Student: The target is the bacterial endoribonuclease MazF: MIEVRRGDVVLVAFPFVSESQVQRKRRPALVVQSDRYNRRRAAVIIAAITSSRAHQELPSKVAVAKDSPEGLSAGLKLDSVVDCQTLATVPREEIVRRLGRFSPEFMRIVDRALEDALGLTPPT

The starting nanobody, numbered sequentially along its chain, is: QVQLQESGGGLVQAGGSLRLSCAASGSIISIYAMGWYRQAPGKEREFVAGISVFGSTDYADSVKGRFTISRDNAKNTVYLQMNSLKPEDTAVYYCAVGRGYTVDKARLKPSEYAYWGQGTQVTVSS

Co-folded model of the target and the binder:
């Protein structure tokens, strides 16, 4: 069972349906669960990381160029998008391995995207 | 809040080269589309070059083959390499950063840029 922290980029075995069959593909995902719960729970909240070709221009999505410091530190091999609208709780055993992590600076950008996706507006 | 500072302008003879730099502060620019515009005296600001979040590029017809936009996300900087300069290229050159969304377009409408630099003068003499 792999230990994870908020900001880790992990490879997850996602279930999906194709032609009425459930299959699993390994895809990168971002751990967004509080570290308070990362130490305690059998499940982990993640945000999907998808290829850049399918994304829409939304404040809930954050670009990660593969050759940027962010993409390199995260271990991403493709231009990618952190999709904060696509959140899942996955069992820890579905985490295959850690690919890397995002810096605290980049995670603050992700936090704004999560707030947008979840309808959380800070008081002004 | 992104702040943009252009540099690298100056006086150059026709046929020469210059490289403009646009250093950004206040946020990571790897998540934004970036562009270069120019404005000659008495004329409207016009598009020169753009680069998308993921690196696709677009150019005004007047500069294609002579100018190259690039980005160095590690240095938080965008460049415009200008070769085979002509007197018609004389202008103030402005760097611009797109809105806070992920935008995989190399050329945005002017209203879609959130912040603009102060500009750098390029003067091409014959």
């Amino acid at each position: 069972m792999i230990e994870v922290r908020r900001g880790d980029v992990v490879l997850v075995a996602f279930p999906f349906v194709s032609e009425s069959q459930v299959q699993r593909k390994r895809r990168p995902a971002l751990v967004v669960q509080s570290d308070r719960y990362n130490r305690r729970r059998a499940a982990v909240i993640i945000a999907a990381i998808t290829s850049s070709r399918a994304h829409q221009e939304l404040p809930s999505k954050v670009a990660v160029a593969k050759d940027s410091p962010e993409g390199l530190s995260a271990g991403l091999k493709l231009d990618s998008v952190v999709d904060c609208q696509t959140l899942a709780t996955v069992p820890r055993e579905e985490i295959v391995r850690r690919l890397g992590r995002f810096s605290p600076e980049f995670m603050r950008i992700v936090d704004r995207a999560l707030e947008d996706a979840l309808g959380l507006t800070p008081p002004t | 809040q992104v702040q943009l500072q252009e540099s690298g302008g100056g006086l150059v003879q026709a046929g020469g080269s210059l490289r403009l730099s646009c250093a950004a502060s206040g946020s990571i620019i790897s998540i934004y589309a970036m562009g270069w515009y120019r404005q000659a005296p008495g004329k409207e600001r016009e598009f020169v070059a753009g680069i998308s979040v993921f690196g696709s590029t677009d150019y005004a017809d007047s500069v294609k083959g002579r100018f190259t936009i690039s980005r160095d996300n590690a240095k938080n900087t965008v460049y415009l390499q200008m070769n085979s300069l002509k007197p018609e290229d004389t202008a103030v050159y402005y760097c611009a950063v797109g809105r806070g969304y992920t935008v995989d377009k190399a050329r945005l409408k002017p209203s879609e840029y959130a912040y603009w630099g102060q500009g750098t003068q390029v003067t091409v003499s014959s």

Tutor: Every structure and effect here is predicted, and none is measured.

Student: The binder's S30 hydrogen-bonds to the target's E70, while V53 touches target A63 and V103 touches target E57. Does S30->F/V53->T/V103->N damage the interface?

Tutor: Yes, predicted binding suffers badly, and no reliable pose emerges. Phenylalanine cannot make serine's hydrogen bond, which may contribute. The starting design remains the parent sequence.

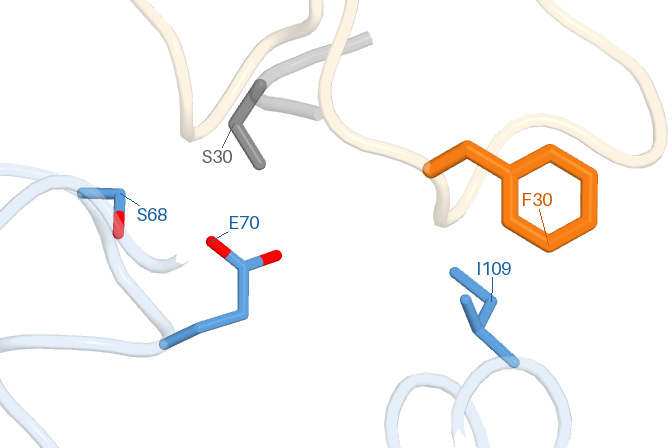
S30->F overlaid on the earlier pose near target S68, E70 and I109, with the old side chain gray, the new orange and the target blue. Here and below, any dashes link polar atoms that lie close in one sampled model; the text goes by what most predictions agree on, which may be fewer bonds.

Student: Is V53->P/V103->T, at those same contacts with A63 and E57, a weaker or stronger partner?

Tutor: Apparently neither, in the prediction. P53 still meets A63, and T103 adds a hydrogen bond to E57 without evident benefit. The parent sequence stays.

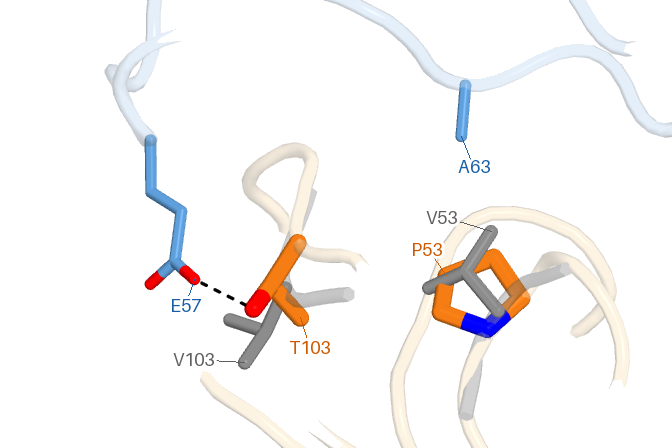
V103->T and V53->P beside target E57 and A63.

Student: In CDR1, I31 touches target F106 and I109. In CDR3, G100 has no steady partner and T102 touches A63. Is I31->V/G100->L/T102->F a stronger binder?

Tutor: Yes, it is predicted to be far stronger, and becomes the parent sequence. V31 adds target V62, L100 reaches E57 and P59, and F102 lies against H55, E57, K61, A63 and V81. The binder's Y101 trades P59 for V62 and a backbone hydrogen bond with A63, while its K105 gains a salt bridge to E57. Larger CDR3 side chains plausibly bury more surface, though no swap is isolated.

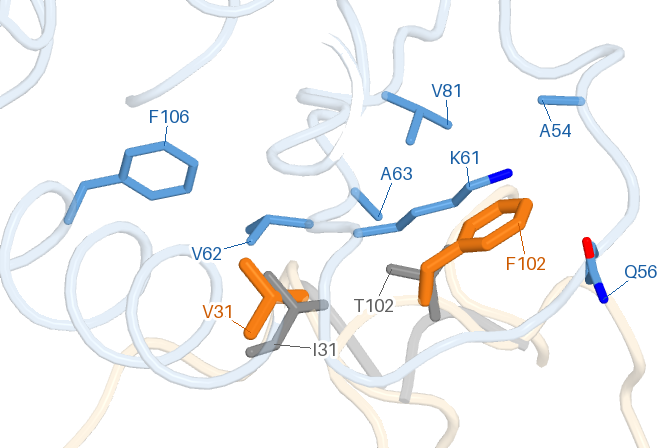
T102->F and I31->V among target K61, V62, A63, V81 and F106.

Student: Besides those contacts, Y101 touches target I109 and R112. Does Y101->D/F102->M/K105->P leave binding intact?

Tutor: No, modelled binding is severely impaired, with no trustworthy pose. Removing two rings and the charge facing E57 probably undoes much of CDR3's grip.

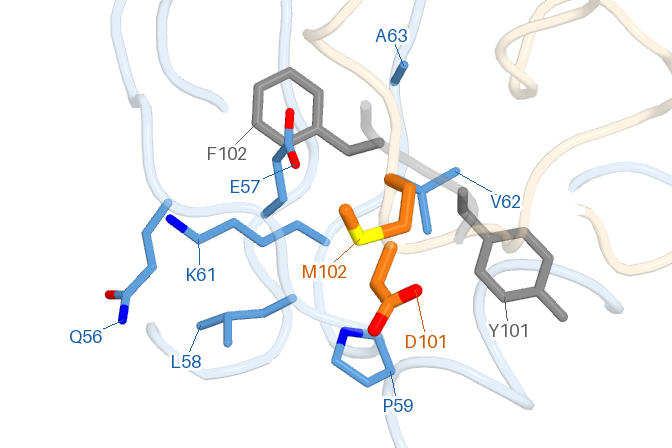
Y101->D and F102->M overlaid on the earlier pose near target E57, K61, V62 and A63.

Student: The binder's S27 grazes target E105 and I109, V31 sits against V62, F106 and I109, and K105 pairs with E57. Does S27->F/V31->Q/K105->L harm the interface?

Tutor: Yes, binding likely suffers greatly, and the pose is uncertain. A polar amide among hydrophobic residues and a lost salt bridge are both suspects.

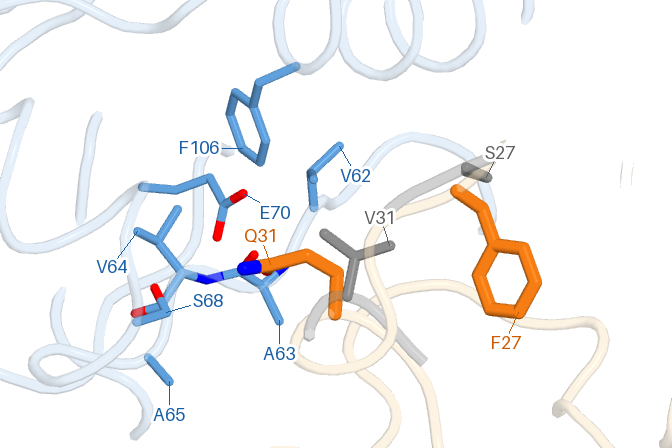
V31->Q and S27->F overlaid on the earlier pose near target V62, E70 and F106.

Student: The backbone of binder D104 also hydrogen-bonds to E57. Is V31->N/D104->R/K105->G weaker or stronger?

Tutor: Much weaker, the prediction suggests, with no dependable placement. Again position 31 turns polar and 105 loses its charge, so I can't judge R104 separately.

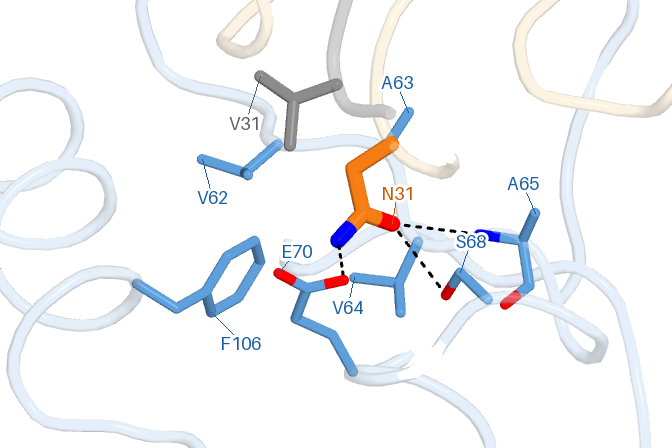
V31->N near target V62, A63 and F106.

Student: L100 rests on E57 and P59, and K105 has its salt bridge. Does L100->M/K105->R bind more strongly than the parent sequence?

Tutor: Yes, it is computed to be stronger, and both swaps carry forward. M100 adds target L58, while R105 keeps the bridge to E57. Flexible methionine may follow this loop more closely, though arginine could also contribute.

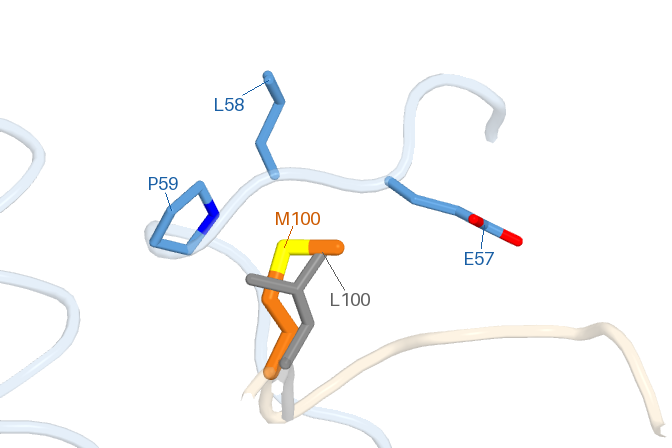
L100->M beside target E57, L58 and P59.

Student: S27 now only brushes I109, and F102 contacts E57, K61, A63 and V81. Is binding preserved with S27->Y/F102->K?

Tutor: No, it is expected to fall sharply, and no clear pose appears. Lysine would replace a ring with a positive charge near the target's K61, a likely mismatch, although Y27 may matter too.

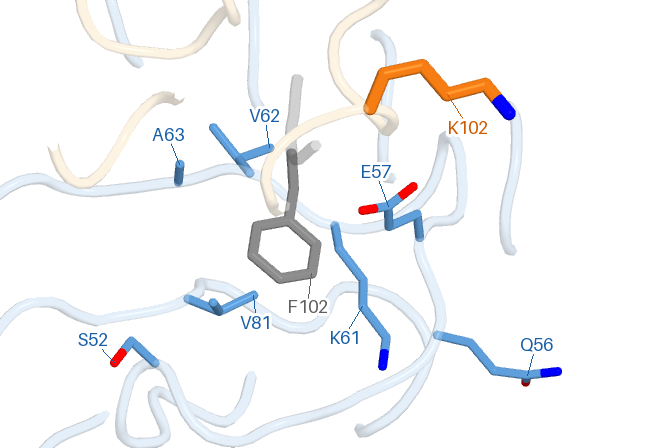
F102->K overlaid on the earlier pose near target E57, K61, A63 and V81.

Student: With F102 on that patch and R105 paired to E57, does F102->S/R105->G damage the interface?

Tutor: Yes, heavily in the prediction, which settles on no pose. Such small residues presumably can neither cover the patch nor replace the bridge.

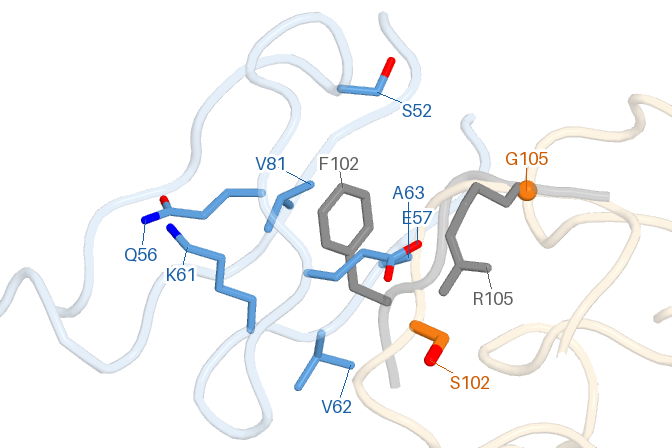
F102->S and R105->G near target E57, K61, A63 and V81.

Student: F54 in CDR2 touches target S52, A63, A65 and D79. V31 has its hydrophobic neighbours, and R105 its bridge. Is V31->R/F54->Y/R105->K a weaker or stronger partner?

Tutor: Far weaker, it appears from the modelling, and without a credible pose. Lysine at 105 formed the bridge before, so I suspect the charge at 31 more. The effect of Y54 is unresolved.

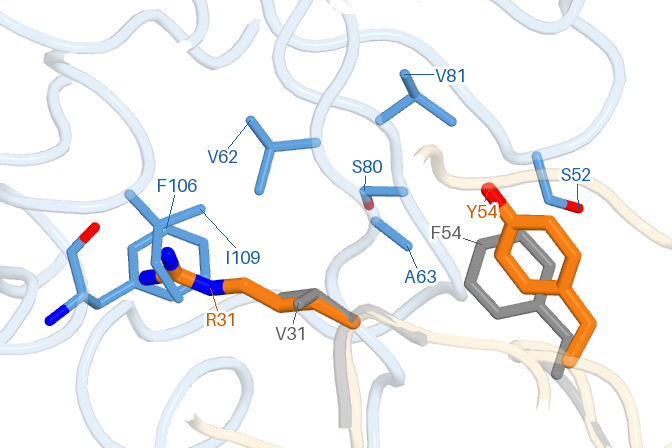
F54->Y and V31->R overlaid on the earlier pose near target S52, V62, F106 and I109.

Student: Both F54 and F102 lean on A63. Is F54->G/F102->M a stronger binder?

Tutor: No, it is predicted to be much weaker, and cannot be placed reliably. Losing both rings probably uncovers the target strand around A63.

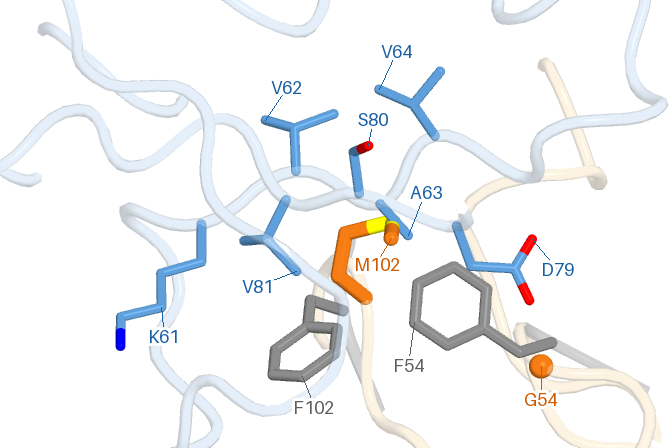
F102->M and F54->G overlaid on the earlier pose near target K61, A63, D79 and V81.

Student: M100 covers E57 through P59, F102 reaches from E57 to V81, and D104's backbone bonds to E57. Does M100->P/F102->G/D104->G leave binding intact?

Tutor: No, computed binding drops steeply. P100 touches I109 instead, G102 makes a backbone hydrogen bond with K61, and G104 only skims E57. Y101 shifts to L58 and P59, losing V62, I109 and its bond with A63. Proline and two glycines seem to rearrange CDR3.

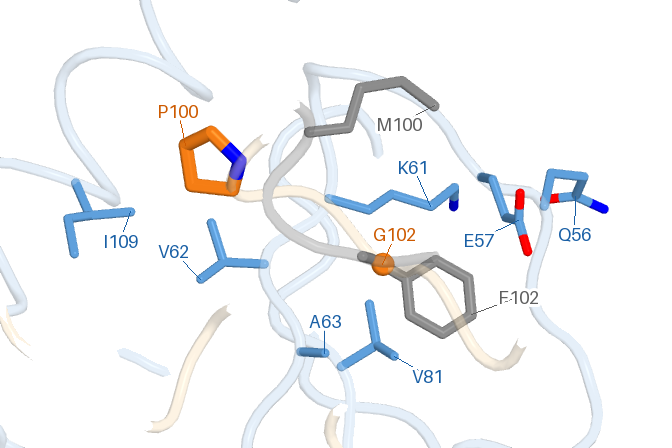
F102->G and M100->P near target E57, K61, A63 and I109.

Student: The binder's I28 touches target E70, E105, F106 and I109. V53 meets A63, and Y101 contacts V62, A63, I109 and R112. Does I28->V/V53->W/Y101->L hurt the interface?

Tutor: Yes, binding likely suffers severely, with the pose left in doubt. Tryptophan may crowd A63, while the two smaller residues may leave gaps.

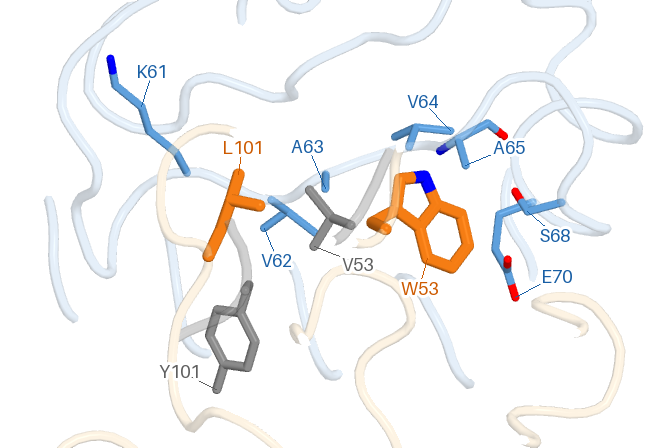
Y101->L and V53->W overlaid on the earlier pose near target V62, A63 and A65.

Student: V31 touches V62, F106 and I109, M100 lies along E57 to P59, and F102 occupies its patch. Is V31->I/M100->G/F102->Y weaker or stronger?

Tutor: Far weaker, by prediction. I31 retains only I109, and G100 has no stable contact. Y102 meets H55, Q56, K61 and V81, but not E57 or A63. Losing methionine may loosen the loop, though the swaps can't be separated.

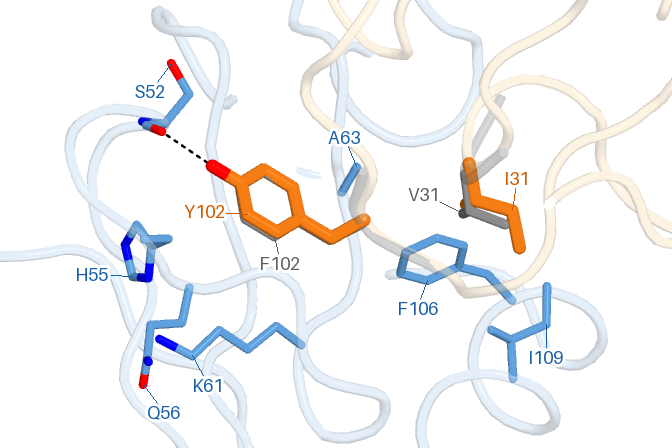
F102->Y and V31->I near target H55, Q56, K61, F106 and I109.

Student: F102 and R105 both engage E57. Does F102->S/R105->S give a stronger binder?

Tutor: No, a much weaker one is expected. Both serines scarcely reach E57, and Y101 loses R112. They look too short to replace the ring and the salt bridge.

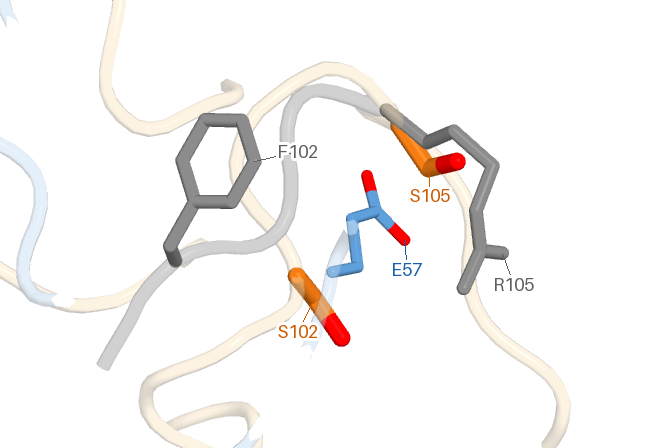
F102->S and R105->S near target E57, with the old binder overlaid on the new pose.

Student: V53 touches A63, V103 touches E57, and F102 contacts both, plus K61 and V81. Does V53->P/F102->Y/V103->T preserve binding?

Tutor: Yes, and it improves predicted binding, so all three carry forward. P53 keeps A63, and T103 hydrogen-bonds to E57. Y102 retains the ring's contacts, adds A54, Q56 and V62, and hydrogen-bonds to A54's backbone. Against that, I28 loses target E105, and D104 loses its bond to E57 while sitting near that like charge.

The swaps at 53 and 103 made little difference earlier, which points to tyrosine, but that was on another parent sequence. Tyrosine also appeared in a poor mutant with I31 and G100, so any benefit probably depends on its surroundings.

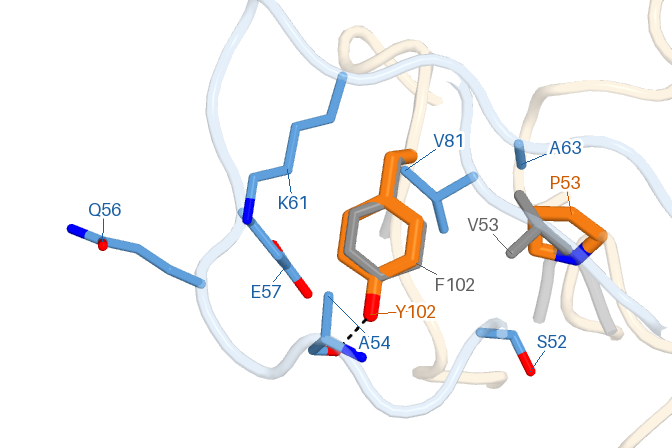
F102->Y and V53->P near target A54, Q56, E57, K61, A63 and V81.

Student: Which design is best overall?

Tutor: That mutant, which has a confidently modelled interface and is predicted to bind far better than the start: QVQLQESGGGLVQAGGSLRLSCAASGSIISVYAMGWYRQAPGKEREFVAGISPFGSTDYADSVKGRFTISRDNAKNTVYLQMNSLKPEDTAVYYCAVGRMYYTDRARLKPSEYAYWGQGTQVTVSS

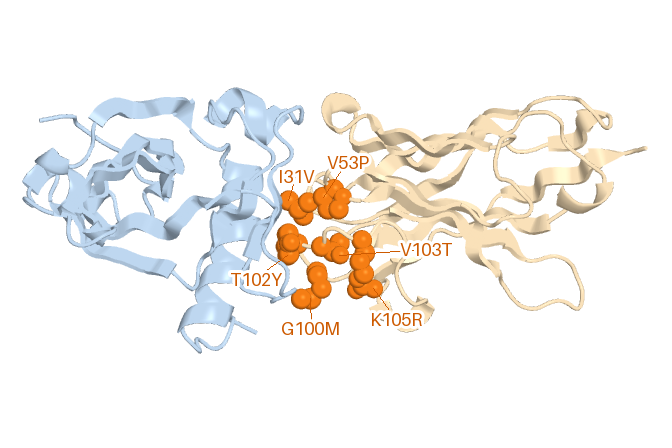
The final complex, with the target pale blue, the binder pale orange and side chains that differ from the start as orange spheres.

Student: What does this target want from a binder?

Tutor: The predictions favor a CDR3 with substantial side chains: methionine at 100 along target E57 to P59, tyrosine at 101 against V62 and I109 with its backbone bonded to A63, and an aromatic ring at 102 by K61, A63 and V81. Arginine or lysine at 105 pairs with E57, and threonine at 103 can hydrogen-bond to it.

Elsewhere, they favor aliphatic residues at binder positions 28 and 31 against the helix bearing F106 and I109, and the best design keeps serine at 30 for E70, a compact residue at 53 and phenylalanine at 54.

They disfavor polar or charged residues at 31, losing the rings at 54, 101 or 102, glycine or proline at 100, and an uncharged 105. Those swaps always came with others, so each warning is an inference.